The target is a Rieske (2Fe-2S) protein from Planctomycetia.

Target sequence: MSDQATNWHKLTEVANVSPDSGQEFTVGGRIVALFNVAGQFHAIDGICAHQGGPLAKGKLTDGVVTCPWHGWQFQVADGHHCLNPRICQTTFEVKVEAGVVFVRV

Starting nanobody, numbered sequentially along the chain: EVQLVESGGGLVQAGGSLRLFCAASGFTVSDVFVAWLRQAPGKRREWVALIDTDGSIDYADSVKDRFTISRDNAKNTVSLQMNSLKPEDTAIYFCARYTDDEVDLWGQGTQVTVSS

Folding the sequences together gives this model.
Amino acid sequence: MSDQATNWHKLTEVANVSPDSGQEFTVGGRIVALFNVAGQFHAIDGICAHQGGPLAKGKLTDGVVTCPWHGWQFQVADGHHCLNPRICQTTFEVKVEAGVVFVRV
Amino acid sequence: EVQLVESGGGLVQAGGSLRLFCAASGFTVSDVFVAWLRQAPGKRREWVALIDTDGSIDYADSVKDRFTISRDNAKNTVSLQMNSLKPEDTAIYFCARYTDDEVDLWGQGTQVTVSS
Repeated sequence: MSDQATNWHKLTEVANVSPDSGQEFTVGGRIVALFNVAGQFHAIDGICAHQGGPLAKGKLTDGVVTCPWHGWQFQVADGHHCLNPRICQTTFEVKVEAGVVFVRV
Repeated sequence: EVQLVESGGGLVQAGGSLRLFCAASGFTVSDVFVAWLRQAPGKRREWVALIDTDGSIDYADSVKDRFTISRDNAKNTVSLQMNSLKPEDTAIYFCARYTDDEVDLWGQGTQVTVSS
């Protein structure tokens, strides 16, 4: 689902993304990591700013994802590296309509 | 020995001020990216203020306009002037050195407690 006048793309249904988990999607030429934080959805660039590790496969705890390659940690809500503010993953808008998660890239 | 040592923490009433100092030994503070971070009870450690090798400075939004980071190259120290303190600023404050965008040296921390 990519052809929208507003560039909204369907990712998945809410039920497919468990709380405190993430999933990776390829959308509009980008790799997007979608995270469910206690029922709130956040989407960030899925390619870790360090060396390209797959953030969507990282451990998600209390809104912080840990990259599985070298352990960099990012707040998924705003994309900021937890200890170095000069490093920020791009964030994307997310909406949930009728149980379906959409992202705007 | 390569180390960072924080000092200047203590108990202060809300609205008061404190100045923290971070003394470096074994390396030159102006050659590295240095930051102050803090950890409040029950919360993650978070950055507060930083100063880069070129002298550029950033502050967390929660402390902007109240805190001032500075570097004294002659004394090999980085300091944090904290004004208009609030109970929410209560935390252990850490000085940290970064190499390759990662913290590779932590101080032991100094406690700041702001009472209402």

All structures and outcomes here are computed predictions, and none has been tested by experiment.

## Round 1: Position 58

The first mutation is Asp58 to Gly, in the binder's CDR2 loop, where the aspartate forms a salt bridge with the target's Arg86. When it is introduced into the starting design, our current lead, predicted binding weakens. The variant cannot be placed reliably on the target. Glycine removes the charge and loosens the backbone, and either could contribute.

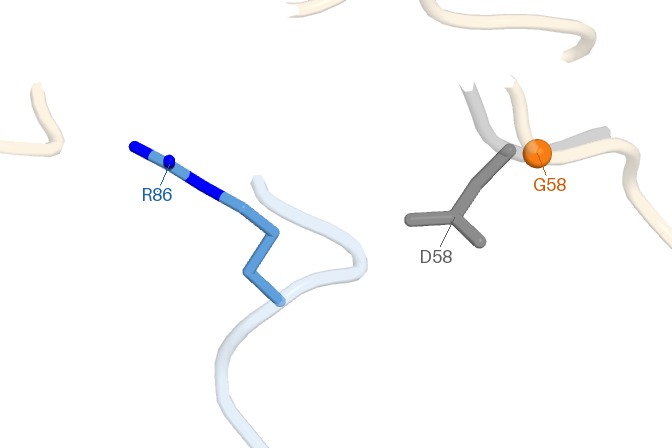
Asp58 to Gly near the target's Arg86, with the old side chain gray, the new one orange and target residues blue. Throughout, dashed lines are the polar contacts of just the one model drawn; the description keeps to bonds found in a majority of the models.

## Round 2: Position 100

Asp100 to Gly changes a CDR3 residue that has no consistent contact with the target. This variant is predicted to perform worse than the current lead. Its binding position is uncertain, and no lost contact explains the result. Perhaps glycine makes the loop too flexible to present its neighbors well.

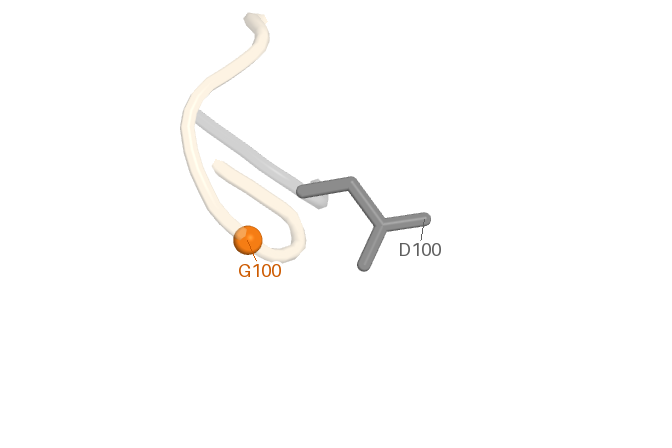
Asp100 to Gly, with no target residue close enough to draw.

## Round 3: Positions 33, 56, 98 and 100

This round combines Phe33 to His, Ser56 to Phe, Tyr98 to Gln and Asp100 to Tyr. The binder's Phe33, in CDR1, rests against the target's Asn84, and Ser56, in CDR2, hydrogen-bonds to the target's Arg86. Tyr98, in CDR3, lies against the target's Leu83 and Asn84 and hydrogen-bonds to the Leu83 backbone, while Asp100 has no regular partner.

Predicted affinity declines sharply from the current lead. No dependable complex emerges. Losing both aromatic contacts and the serine hydroxyl may be too much, but the mutations cannot be judged separately.

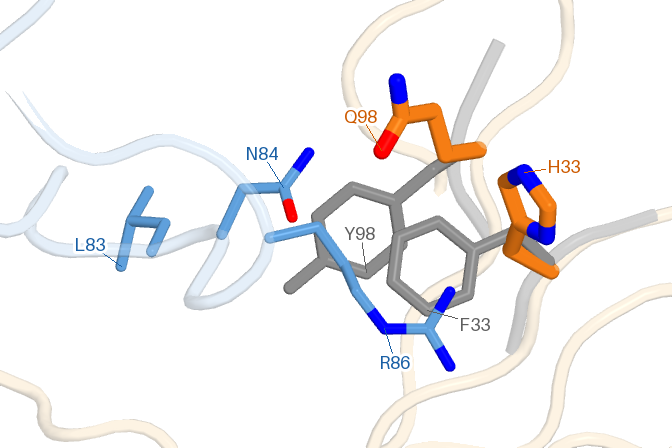
Tyr98 to Gln and Phe33 to His, overlaid on the lead's pose beside the target's Leu83, Asn84 and Arg86.

## Round 4: Positions 50, 57, 98 and 102

The mutations are Leu50 to Trp, Ile57 to Met, Tyr98 to Glu and Glu102 to Asp. In CDR2, Leu50 sits against the target's Pro85 and Arg86, and Ile57 only grazes that arginine. In CDR3, Tyr98 holds the target's Leu83 and Asn84, while Glu102 touches and hydrogen-bonds to the target's Trp72.

If these are engineered into the binder, the target is expected to find it a much looser partner. The pose is unresolved. Crowding at 50, a charge beside a hydrophobic leucine at 98 and shorter reach at 102 are all plausible causes.

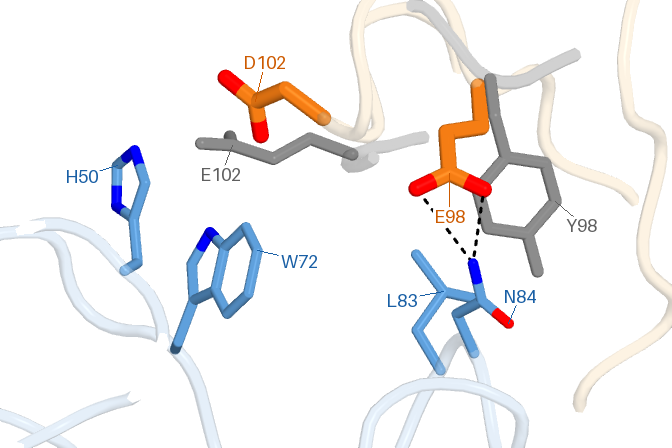
Tyr98 to Glu and Glu102 to Asp, with the target's His50, Trp72, Leu83 and Asn84.

## Round 5: Positions 52, 56, 98 and 100

Here Asp52 to Gly joins Ser56 to Asn, Tyr98 to Asn and Asp100 to Asn. Asp52, in CDR2, forms a salt bridge with the target's Arg86, to which Ser56 hydrogen-bonds. Tyr98 meets the target's Leu83 and Asn84, and Asp100 has no stable contact.

The prediction flags this combination as probably looser than the current lead. Its new contacts cannot be read with confidence. Removing a charged partner and a large ring together could account for the decline.

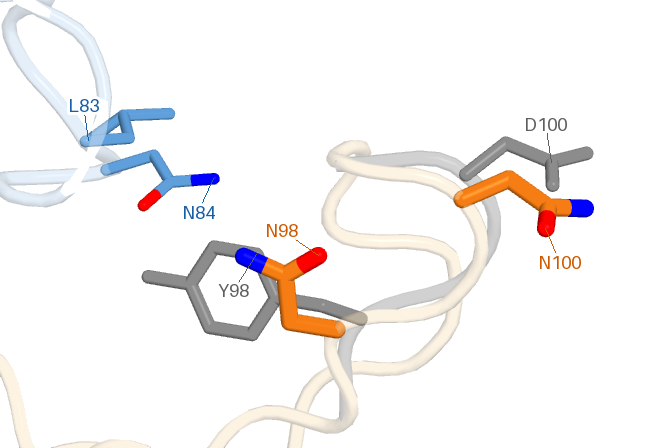
Tyr98 to Asn and Asp100 to Asn, overlaid on the lead's pose near the target's Leu83 and Asn84.

## Round 6: Position 50

Leu50 to Phe alters the binder side chain lying against the target's Pro85 and Arg86. When it enters the current lead, modelled binding weakens. No clear docking arrangement results. Both residues are hydrophobic, so shape is the likelier issue: a rigid ring may not fit where leucine does, consistent with the tryptophan in round 4.

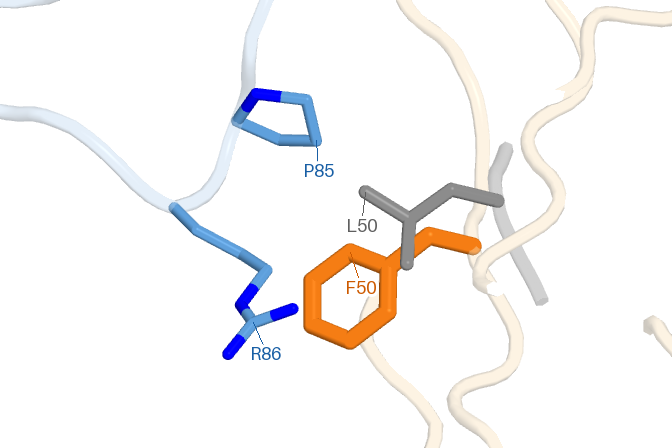
Leu50 to Phe beside the target's Pro85 and Arg86.

## Round 7: Position 52

Asp52 to Gln replaces one of the binder's salt-bridging partners for the target's Arg86. Against the target, the variant is predicted to perform far worse than the current lead. It has no trustworthy pose. Glutamine can hydrogen-bond but is longer and neutral, so in these surroundings it probably fails to replace the charge pairing.

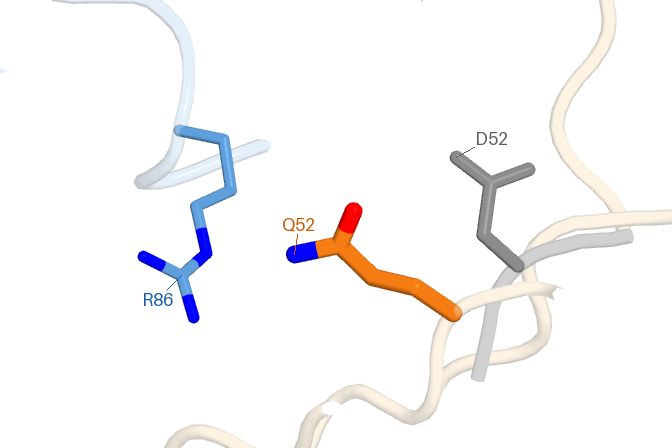
Asp52 to Gln next to the target's Arg86.

## Round 8: Position 101

Asp101 to Gly removes a CDR3 side chain that touches the target's Trp72 and Ile87. This residue also hydrogen-bonds through its own backbone to the target's Asn84.

Computed affinity shows no real departure from the current lead, which keeps its aspartate. Glycine loses the packing but retains the hydrogen bond. This suggests that the backbone supplies much of the position's value.

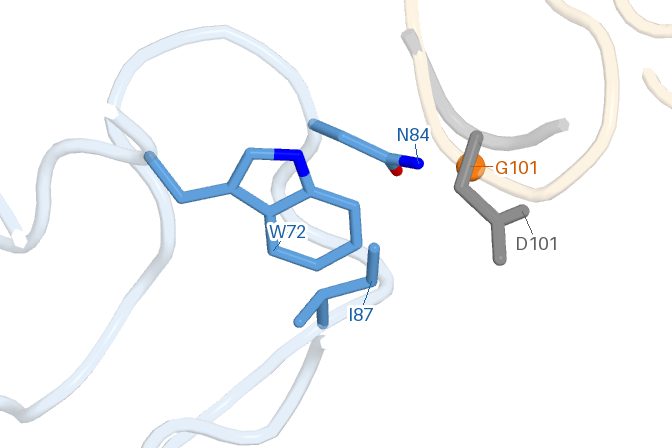
Asp101 to Gly with the target's Trp72, Asn84 and Ile87.

## Round 9: Positions 33, 50, 56 and 98

This variant carries Phe33 to Leu, Leu50 to Arg, Ser56 to Asp and Tyr98 to His. The original Phe33 and Tyr98 share the target's Asn84, with Tyr98 also holding its Leu83. Leu50 touches the target's Pro85, and both Leu50 and Ser56 meet its Arg86.

With these built in, the target is expected to find the binder a far looser partner. The complex is poorly defined. An arginine at 50 could repel the target's Arg86, though nothing isolates that effect.

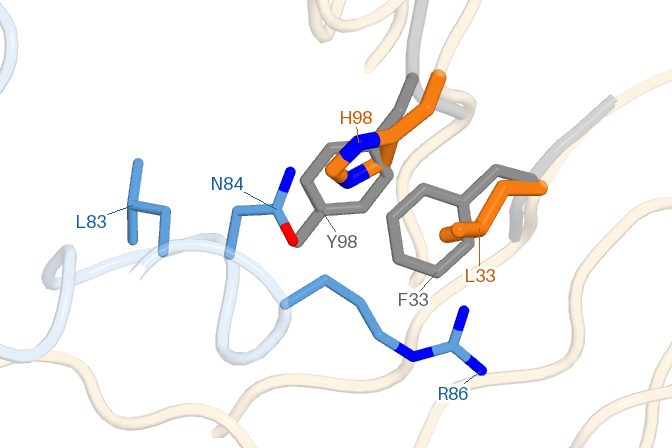
Tyr98 to His and Phe33 to Leu, overlaid on the lead's pose with the target's Leu83, Asn84 and Arg86.

## Round 10: Positions 33, 98, 100 and 101

Phe33 to Trp comes with Tyr98 to Ser, Asp100 to Asn and Asp101 to Ser. Phe33 and Tyr98 cover the target's Leu83 and Asn84 between them. Asp100 lacks a steady partner, and Asp101 meets the target's Trp72, Asn84 and Ile87.

The prediction marks this set as probably much looser than the current lead. No reliable placement is found. Since position 101 tolerates losing its side chain, suspicion falls more on the others, including the lost tyrosine ring.

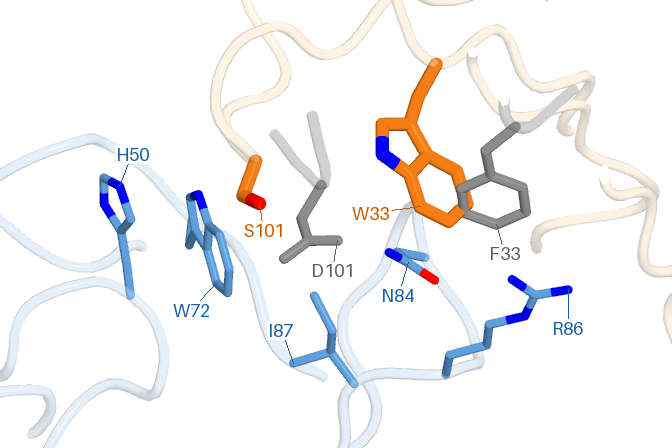
Asp101 to Ser and Phe33 to Trp, with the target's His50, Trp72, Asn84, Arg86 and Ile87.

## Round 11: Position 56

Ser56 to Glu changes the CDR2 residue that hydrogen-bonds to the target's Arg86. When it is introduced, predicted binding improves, and the variant becomes the current lead.

Glu56 hydrogen-bonds to the arginine through its own backbone. The binder's Asp52 now packs against that arginine, while Leu50 loses touch with it. The binder's Asp58 gains contact with the target's Pro85, and its framework Trp47 with the target's Leu83. Extra negative charge near the arginine plausibly helps, although Glu56 shows no salt bridge here, and the resettled packing may matter as much.

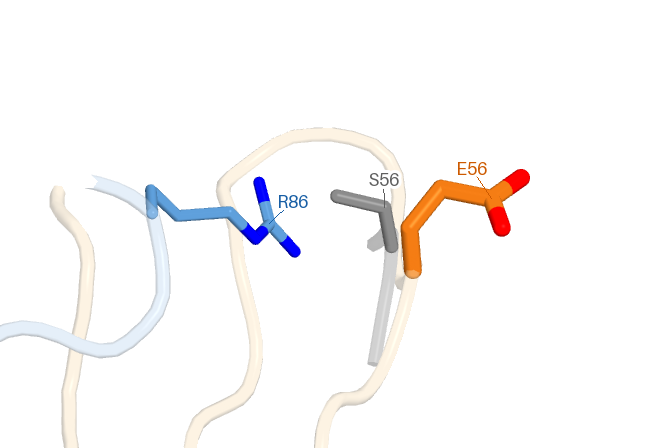
Ser56 to Glu beside the target's Arg86.

## Round 12: Position 101

Asp101 to Ile changes the residue that touches the target's Trp72 and Ile87 and bonds through its backbone to Asn84. The variant is predicted to perform worse than the current lead.

Ile101 keeps the hydrogen bond and the Trp72 contact but loses Ile87. Glycine also loses Ile87 without penalty, so that is an unlikely explanation. The branched side chain may instead suit the loop's shape poorly.

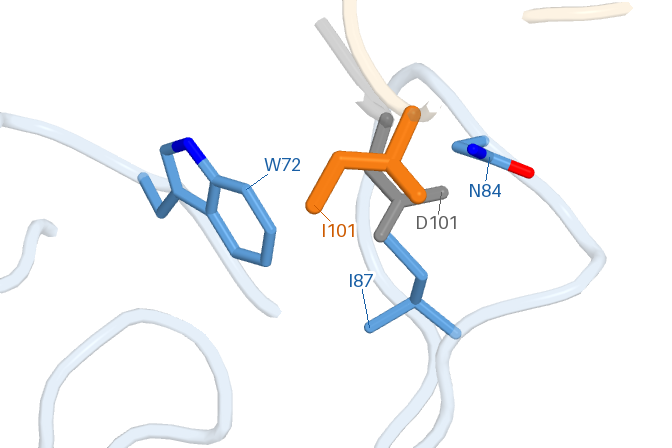
Asp101 to Ile with the target's Trp72, Asn84 and Ile87.

## Round 13: Position 52

Asp52 to Trp replaces a binder residue that both packs against the target's Arg86 and forms a salt bridge with it. Predicted affinity falls steeply from the current lead. The variant has no convincing pose. The charge pair is gone, and the large ring may lack room among its present neighbors.

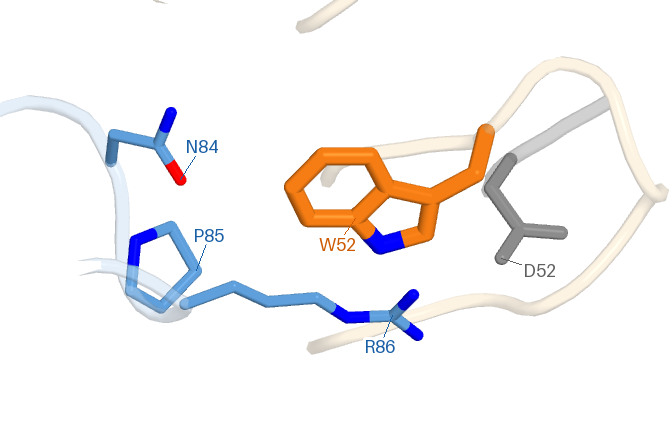
Asp52 to Trp near the target's Asn84, Pro85 and Arg86.

## Round 14: Position 98

Tyr98 to Ile changes a residue that, in the current lead, hydrogen-bonds to the target's Leu83 backbone and touches its Asn84. If this is engineered in, the target is expected to find the binder a looser partner.

Ile98 still touches Asn84, but the hydrogen bond disappears. The binder's Trp47 also loses the target's Leu83, and Asp58 loses its Pro85. Tyrosine's reach and hydroxyl probably help seat the whole interface, which fits the decline of every variant replacing it so far.

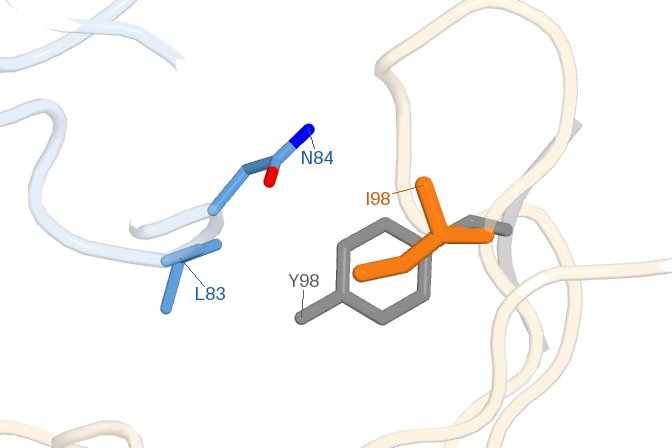
Tyr98 to Ile beside the target's Leu83 and Asn84.

## Round 15: Positions 32, 33, 52 and 103

The mutations are Val32 to Ala, Phe33 to Asp, Asp52 to Trp and Val103 to Pro. Val32 in CDR1 and Val103 in CDR3 have no lasting target contact. Phe33 now only brushes the target's Arg86, while Asp52 packs and pairs with it.

The prediction flags this variant as probably tighter than the current lead, and all four mutations carry forward. Trp52 lies against the target's Pro85 and Arg86, and Pro103 against its Leu83, while Ala32 and Asp33 make no steady contact. The binder's Asp54 gains a salt bridge to Arg86 as Asp58 lets go of it, and the binder's Leu37 loses Leu83.

The same tryptophan alone is strongly unfavorable in round 13, so context matters. Shrinking Phe33 may make room for it, and proline may stiffen CDR3, but no single mutation can take the credit.

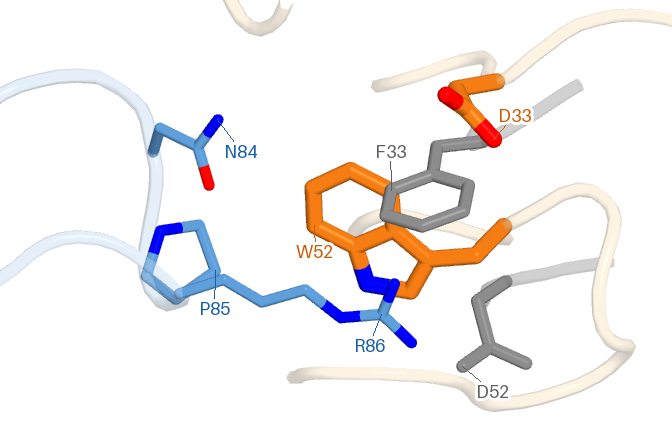
Asp52 to Trp and Phe33 to Asp, with the target's Asn84, Pro85 and Arg86.

## Round 16: Positions 50, 58, 98 and 101

This round combines Leu50 to Ile, Asp58 to Tyr, Tyr98 to Arg and Asp101 to Glu. Leu50 and Asp58 both touch the target's Pro85, and Tyr98 packs and hydrogen-bonds with its Leu83. Asp101 meets the target's Trp72, Asn84 and Ile87.

When these enter the current lead, modelled binding weakens greatly. The binder's placement becomes uncertain. Losing Tyr98 is a likely contributor, given round 14, and reshaping the surface facing the proline may add to it.

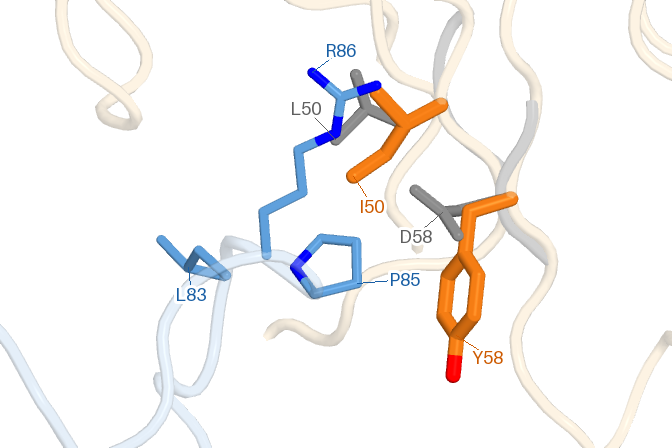
Asp58 to Tyr and Leu50 to Ile, overlaid on the lead's pose near the target's Leu83, Pro85 and Arg86.

## Round 17: Positions 52, 54, 56 and 101

The mutations are Trp52 to Glu, Asp54 to Tyr, Glu56 to Lys and Asp101 to Trp. Trp52 covers the target's Pro85 and Arg86, and both Asp54 and Glu56 now form salt bridges with that arginine. Asp101 retains its contacts with the target's Trp72, Asn84 and Ile87.

This variant is predicted to perform far worse than the current lead. No credible pose remains. Removing those acids and placing a lysine nearby probably disrupts the arginine's surroundings, although the changes at 52 and 101 may share the blame.

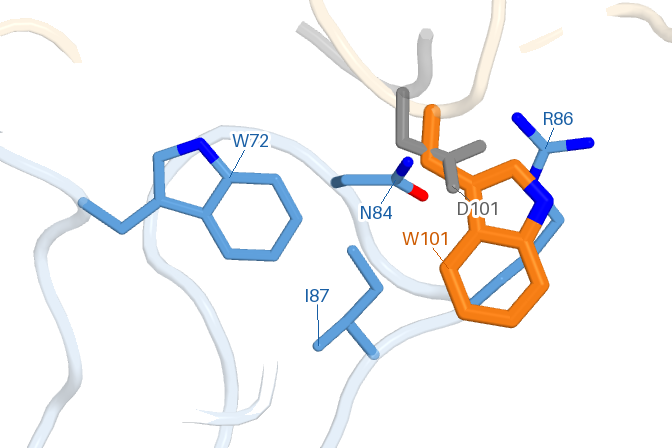
Asp101 to Trp with the target's Trp72, Asn84, Arg86 and Ile87.

## The resulting design

The best design overall comes from round 15 and carries Val32 to Ala, Phe33 to Asp, Asp52 to Trp, Ser56 to Glu and Val103 to Pro. It is predicted to bind far better than the start, with moderate confidence in the modelled interface.

Final sequence: EVQLVESGGGLVQAGGSLRLFCAASGFTVSDADVAWLRQAPGKRREWVALIWTDGEIDYADSVKDRFTISRDNAKNTVSLQMNSLKPEDTAIYFCARYTDDEPDLWGQGTQVTVSS

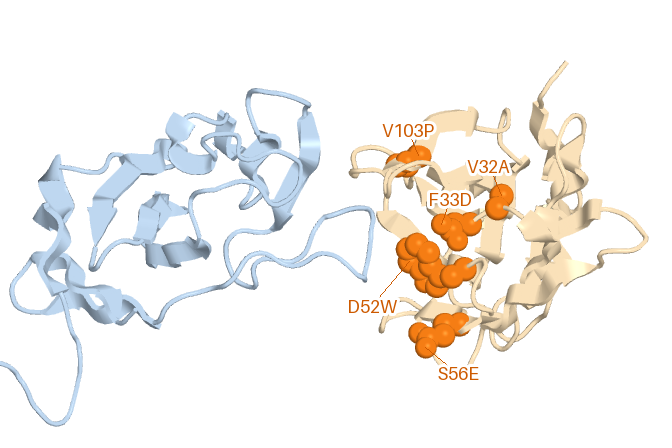
The final complex, with the target pale blue, the binder pale orange and side chains that differ from the start as orange spheres.

## What the target wants

The predictions favor a binder that grips the target's loop from Leu83 to Ile87. The target's Arg86 suits acidic partners, here Asp54 and Glu56. Its Pro85 suits close packing, supplied by the binder's Trp47, Leu50, Trp52 and Asp58, though Trp52 is favored only alongside its companion mutations. Its Leu83 suits hydrophobic neighbors, the binder's Trp47, Tyr98 and Pro103, with the tyrosine also hydrogen-bonding to the target backbone.

Binder position 101 offers a backbone hydrogen bond to the target's Asn84, and aspartate or glycine serves there. At the edges, the binder's Glu102 hydrogen-bonds to the target's Trp72, and framework Arg44 touches the target's Val64 and bonds to its Thr61 backbone, though neither is tested alone.

The predictions argue against replacing the binder's Tyr98, putting an aromatic ring at 50 or isoleucine at 101, and introducing glycine at 58 or 100. They also disfavor removing an acid beside the target's Arg86 without compensation and, less certainly, placing positive charge near it.